User: A lone tryptophan sits in a loop at the site on my target, a putative Ig domain-containing protein from Larkinella soli.

Target: MNCQGSGNPDPTNQPPTAPTVSTLSATVNAAFSATLPAFTDGDNDPLTYSATSLPAWLDFAEDTRILSGIPTQAGTFNLTYSATDSKNAKTNVTVTVVVTDGTSNPPTNQPPVAPA

Starting minibinder: SKKVKMKMYPNPDGSLNFALLHRGKIEIAMYFRDGVYVVFLADGSVIETPSQEEALRILEKAVEEYLKKILN

In silico complex, binder last:
Amino acid sequence: MNCQGSGNPDPTNQPPTAPTVSTLSATVNAAFSATLPAFTDGDNDPLTYSATSLPAWLDFAEDTRILSGIPTQAGTFNLTYSATDSKNAKTNVTVTVVVTDGTSNPPTNQPPVAPA
Amino acid sequence: SKKVKMKMYPNPDGSLNFALLHRGKIEIAMYFRDGVYVVFLADGSVIETPSQEEALRILEKAVEEYLKKILN
């Protein structure tokens, strides 16, 4: 007899554990690349990676966990980075990419910090 | 070979960006920065030129050679 498990993963399965991902920095019109840290899984299940909410200039390679692209505009971009185990349990983490427009200084309203 | 992607898109200033990605790694790229086009080639070399026409010519040849190589 099956246990009830509607809407949730198998209760004996542990979903993947998200890593901490530091804010990534990129520059408009410069090549950007970053390898995202792996999720871990307490059951050692193989993980399938995915990413959503990517800006058009940004690509994610699932087999290498590499984000890459050449940004076209400055801004802060939040994307969802995910791992799914073999039992369909999925864990998400937000990855933030901050894009600046080259050698521009911060706005004049900010307190001074050690410059370049 | 199977995970090759190519993107080309303009910037608001009218310059062009290009990236050829293989398994998430940028293998060939072109972008405009500091008054010149920068072309990254698959062999790791970098060419800079202010001429968009020259940059595109270098890029097209590099992409063609790269694609022929990975089909073998």

How do they meet?

Advisor: The binder's first three strands lie against the target's Trp57, Ile70 and Asn29, with basic side chains reaching the target's Asp59 and Asp63. All structures and outcomes here are computed predictions, unconfirmed by experiment. Each mutant is made from and compared with the parent, the best binder so far.

User: What does N11L do?

Advisor: Binder Asn11, in the first strand, hydrogen-bonds to target Asn29. The mutant ranks far worse and has no reliable placement. Leucine is similar in size, but its side chain cannot form that bond, a likely cause.

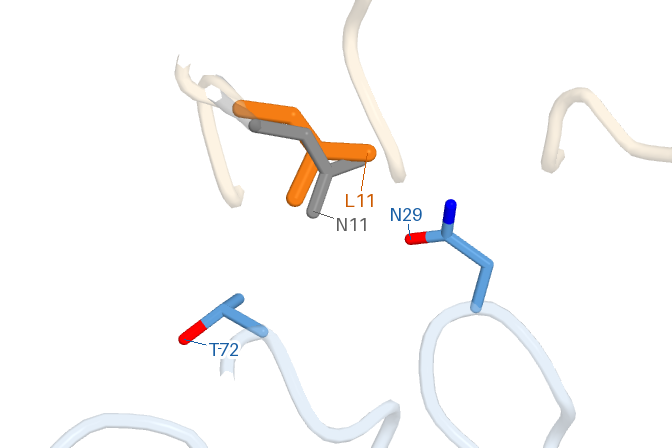
N11L beside target Asn29 and Thr72, with the old side chain gray, the new one orange and target residues blue. Each close-up shows one of several predicted models, with close polar atoms joined by dashes; some don't hold up in repeat predictions, and the text doesn't count them.

User: And K5W?

Advisor: Binder Lys5, on the same strand, forms a salt bridge with target Asp59. Tryptophan ranks far worse, leaving the docking uncertain. A bulky, neutral ring probably suits this acidic spot poorly.

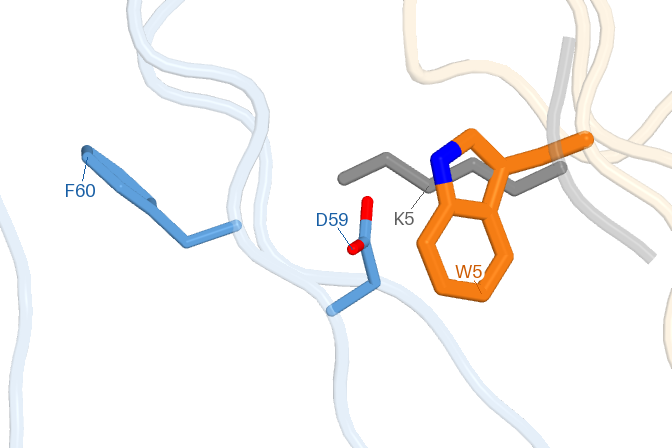
K5W near target Asp59 and Phe60.

User: What about R33M?

Advisor: Arg33, in the binder's third strand, grazes target Thr27, Asn29 and Ala30. This one ranks worse, with no dependable pose. That largely polar patch may prefer a neighbor that can donate hydrogen bonds, which methionine's side chain cannot.

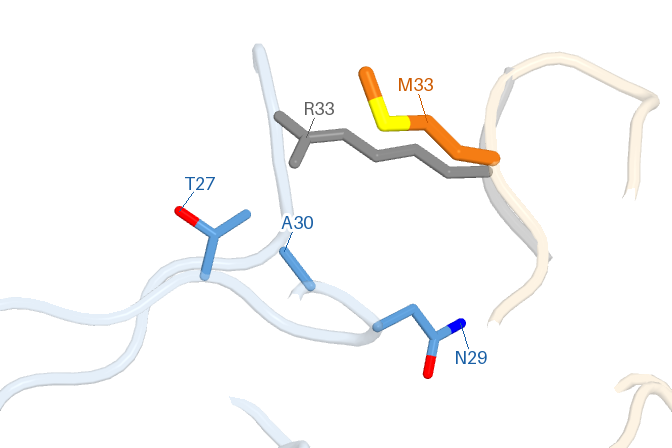
R33M overlaid on the parent's pose, with target Thr27, Asn29 and Ala30.

User: How does F40N/S51D/R57K fare?

Advisor: The binder's Phe40 in strand four, Ser51 in a loop and Arg57 in the helix make no lasting target contact. The mutant ranks better and becomes the parent. The new residues also stay off the target. Binder Lys7 trades a hydrogen bond to target Ala56 for a salt bridge with Asp59, while binder Tyr9 shifts from target Thr72 to Gly69 and loses its bond to the Ile70 backbone. These shifts do not clearly explain the gain, and no single mutation can be credited.

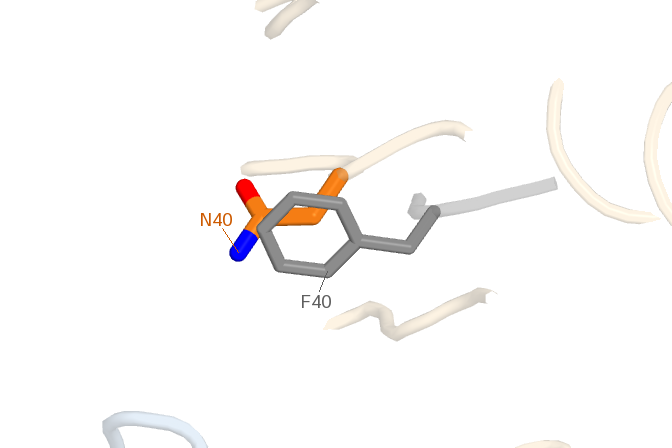
F40N, with no target residue near enough to draw.

User: What happens with A29L?

Advisor: Binder Ala29, in strand three, lightly touches target Ala31 and Ile70. Leucine ranks far worse, and the binder cannot be placed confidently. There may be room only for a small side chain.

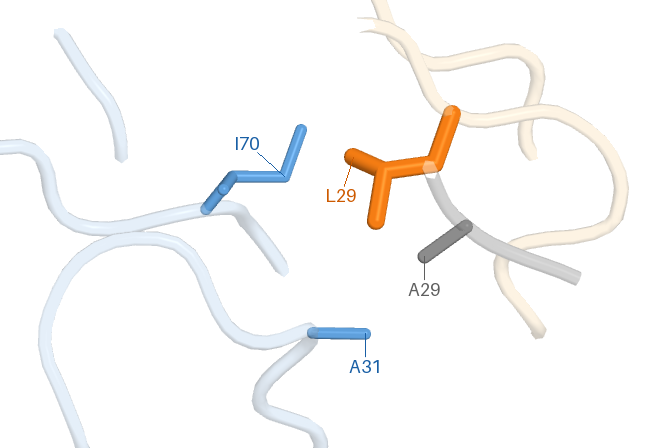
A29L beside target Ala31 and Ile70.

User: And R23S/K25R/A29E?

Advisor: The binder's loop residue Arg23 hydrogen-bonds through its backbone to target Thr64. In strand three, binder Lys25 brushes target Ile66, and binder Ala29 just reaches target Ala31 and Ile70. Together the mutations rank far worse, without a settled pose. Crowding at binder position 29 could again contribute, but the effects are inseparable.

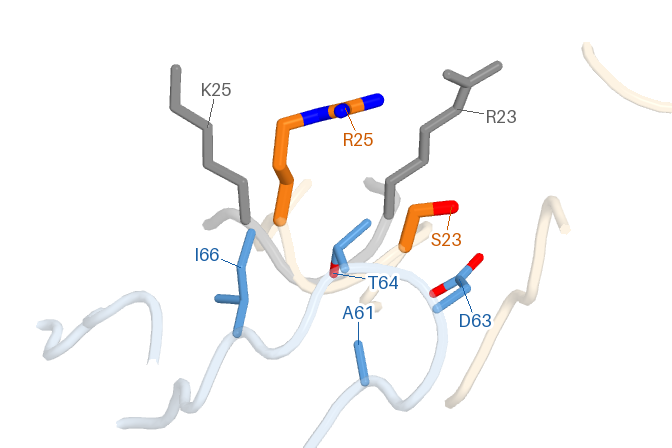
R23S and K25R near target Ala61, Asp63, Thr64 and Ile66.

User: Where does M30V/F32S/D34H land?

Advisor: Binder Phe32, in strand three, bonds through its backbone to target Asn29, while binder Met30 on that strand and Asp34 in the next loop graze target Ile70 and Thr103, respectively. The mutant ranks far worse. Ser32 keeps the bond, Val30 keeps its light contact and His34 has no lasting one, so the contacts leave the drop largely unexplained.

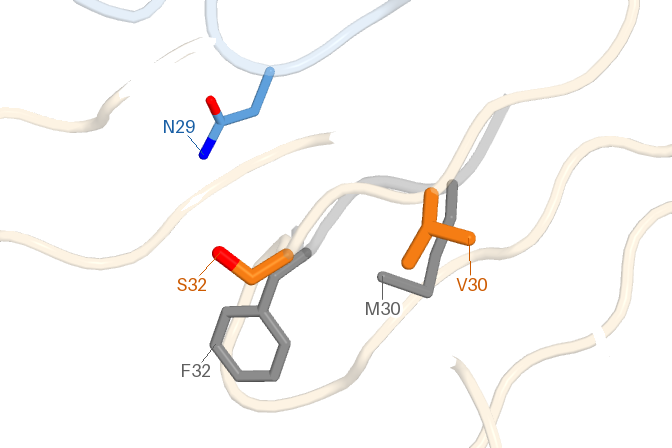
F32S and M30V with target Asn29.

User: What of Y9E/P10Q/R23V?

Advisor: Binder Tyr9, in strand one, rests on target Trp57, Gly69 and Ile70. Binder Pro10 skims target Thr72, and binder Arg23 has its backbone bond to target Thr64. The combination ranks far worse, and its docking is unclear. Replacing an aromatic ring with a charge against nonpolar residues is one plausible cause, though the other two mutations may contribute.

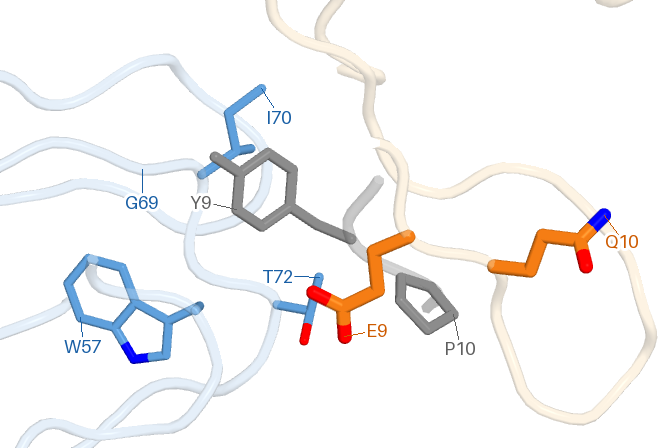
Y9E and P10Q overlaid on the parent's pose, with target Trp57, Gly69, Ile70 and Thr72.

User: How about R23D alone?

Advisor: This replaces the same binder arginine, whose backbone bonds to target Thr64. Aspartate ranks far worse, although that bond survives. Its negative charge may be unwelcome near target Asp63, which pairs with the arginine in the starting design.

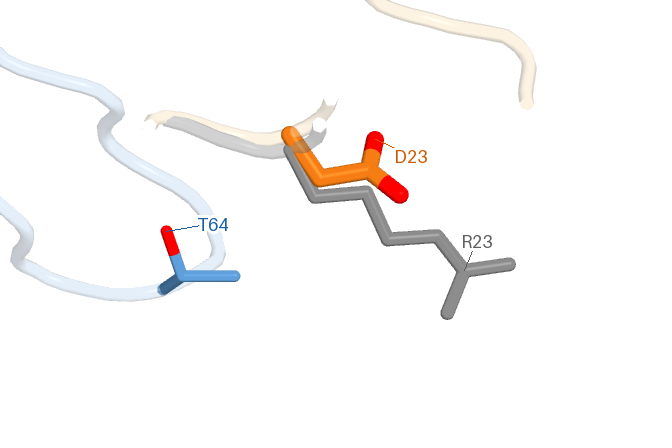
R23D beside target Thr64.

User: And Y9F/K25V/D34N?

Advisor: Binder Tyr9 lies against target Trp57, Gly69 and Ile70, while binder Lys25 and Asp34 just reach target Ile66 and Thr103. This mutant ranks far worse. Phe9 settles on target Ala56, Trp57 and Thr72, and binder Lys7 exchanges its salt bridge for bonds to the target backbone. The missing tyrosine hydroxyl might matter, but so might either other mutation.

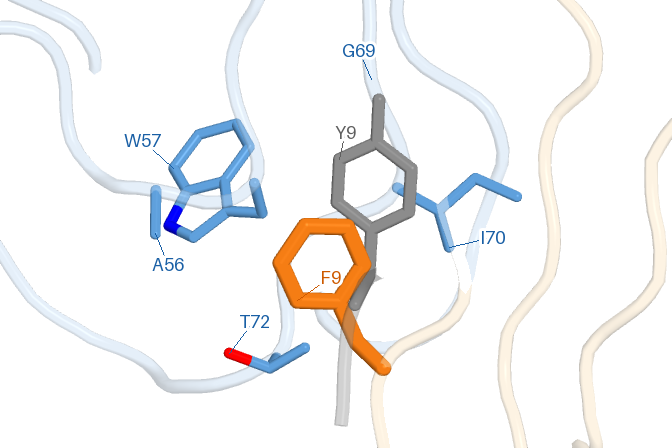
Y9F among target Ala56, Trp57, Gly69, Ile70 and Thr72.

User: What does P12I change?

Advisor: Pro12, in a binder loop, makes glancing contact with target Thr72. Isoleucine ranks worse and finds no consistent partner. Proline's rigidity may help shape the loop.

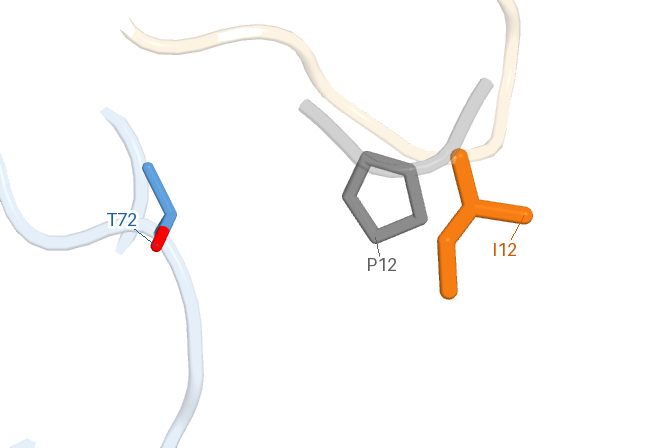
P12I near target Thr72.

User: And L21T?

Advisor: In the parent, Leu21 on strand two presses against target Asp59. Threonine ranks better and is carried forward. It only brushes target Ser68, but binder Lys7 and Tyr9 regain hydrogen bonds to the backbones of target Ala56 and Ile70. The tyrosine's packing also moves from target Gly69 and Ile70 to Thr72. Removing a greasy side chain from beside a charge may let the first strand sit more favorably.

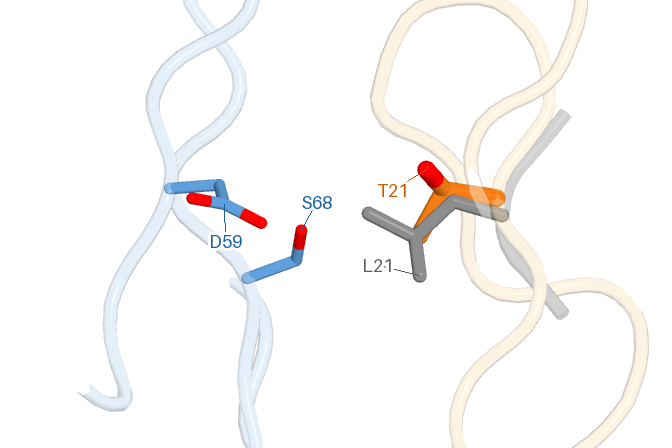
L21T with target Asp59 and Ser68.

User: What about A19I?

Advisor: Binder Ala19, also on strand two, scarcely reaches target Ile70. The mutant ranks better, making it the new parent. Ile19 lies against target Ser68 and Gly69, probably filling space that alanine leaves empty. That appears to outweigh a lost backbone bond from binder Gly24 to target Ser68.

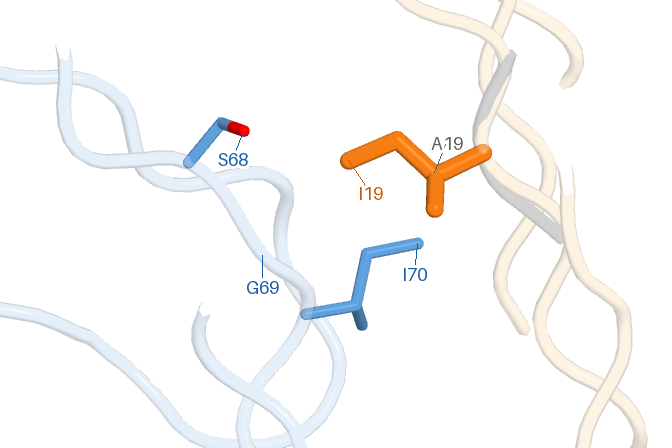
A19I beside target Ser68, Gly69 and Ile70.

User: How does N17V/Y31V/F32T compare?

Advisor: Binder Asn17, in strand two, contacts target Ile70. In strand three, binder Tyr31 covers target Asn29, Ala30 and Ile70, and binder Phe32 has its backbone bond to target Asn29. The ranking is about the same, so the parent stays. Both valines meet target Ile70 and Thr32 keeps the bond, which may be enough, though opposing effects could cancel.

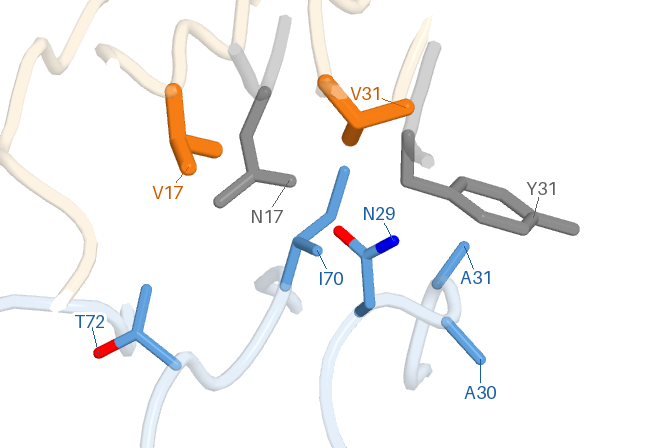
Y31V and N17V near target Asn29, Ala30, Ala31, Ile70 and Thr72.

User: And K5R?

Advisor: Binder Lys5 pairs with target Asp59. Arginine ranks roughly level and is not kept. It only grazes target Phe60, suggesting that the salt bridge is dispensable when the side chain remains flexible and positive.

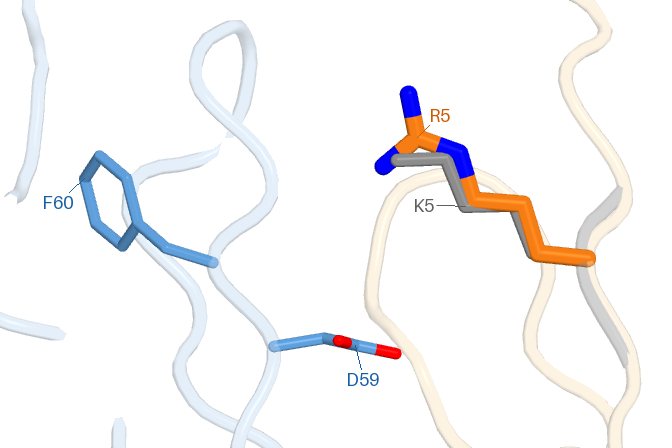
K5R near target Asp59 and Phe60.

User: What does I26V do?

Advisor: Binder Ile26, in strand three, sits against target Ser33 and Ser68. The ranking hardly moves, and the parent remains. Valine touches them more lightly, while binder Ile19 gains contact with target Ile70, perhaps compensating.

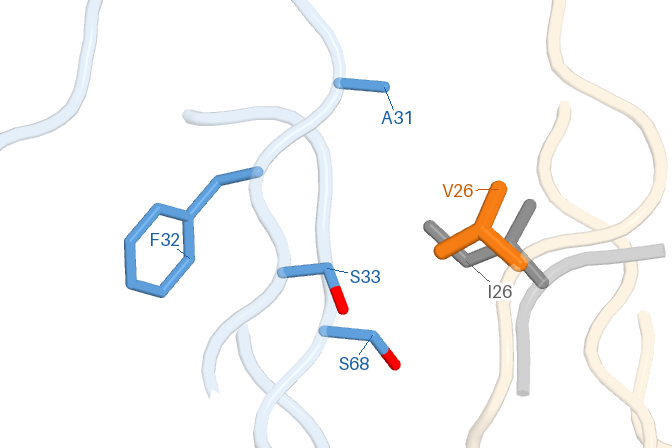
I26V with target Ala31, Phe32, Ser33 and Ser68.

User: Which design is best overall?

Advisor: The one carrying A19I/L21T/F40N/S51D/R57K, which ranks far better than the start and has a confidently predicted interface.

Final sequence: SKKVKMKMYPNPDGSLNFILTHRGKIEIAMYFRDGVYVVNLADGSVIETPDQEEALKILEKAVEEYLKKILN

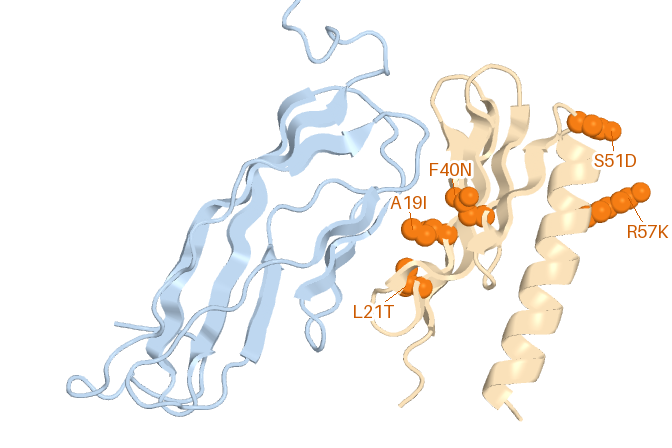
The final complex, with the target pale blue, the binder pale orange and mutated side chains as orange spheres.

User: What does this target want from a binder?

Advisor: The predictions favor a sheet spanning the target's Ser68 to Thr72 stretch and nearby loops. Binder Tyr9 rests on target Trp57 and bonds to the Ile70 backbone, while polar binder Asn11 and Arg33 meet the target's Asn29 loop. Basic side chains at binder positions 5 and 23 suit target Asp59 and Asp63. On the binder's second strand, a larger hydrophobic residue is favored at 19 and a small polar one at 21. Valine is tolerated at 26, as is N17V/Y31V/F32T as a set.

In the binder, the predictions argue against leucine at 11, methionine at 33, a bulky ring at 5, an acid at 23, enlarging Ala29 and swapping Pro12 for isoleucine.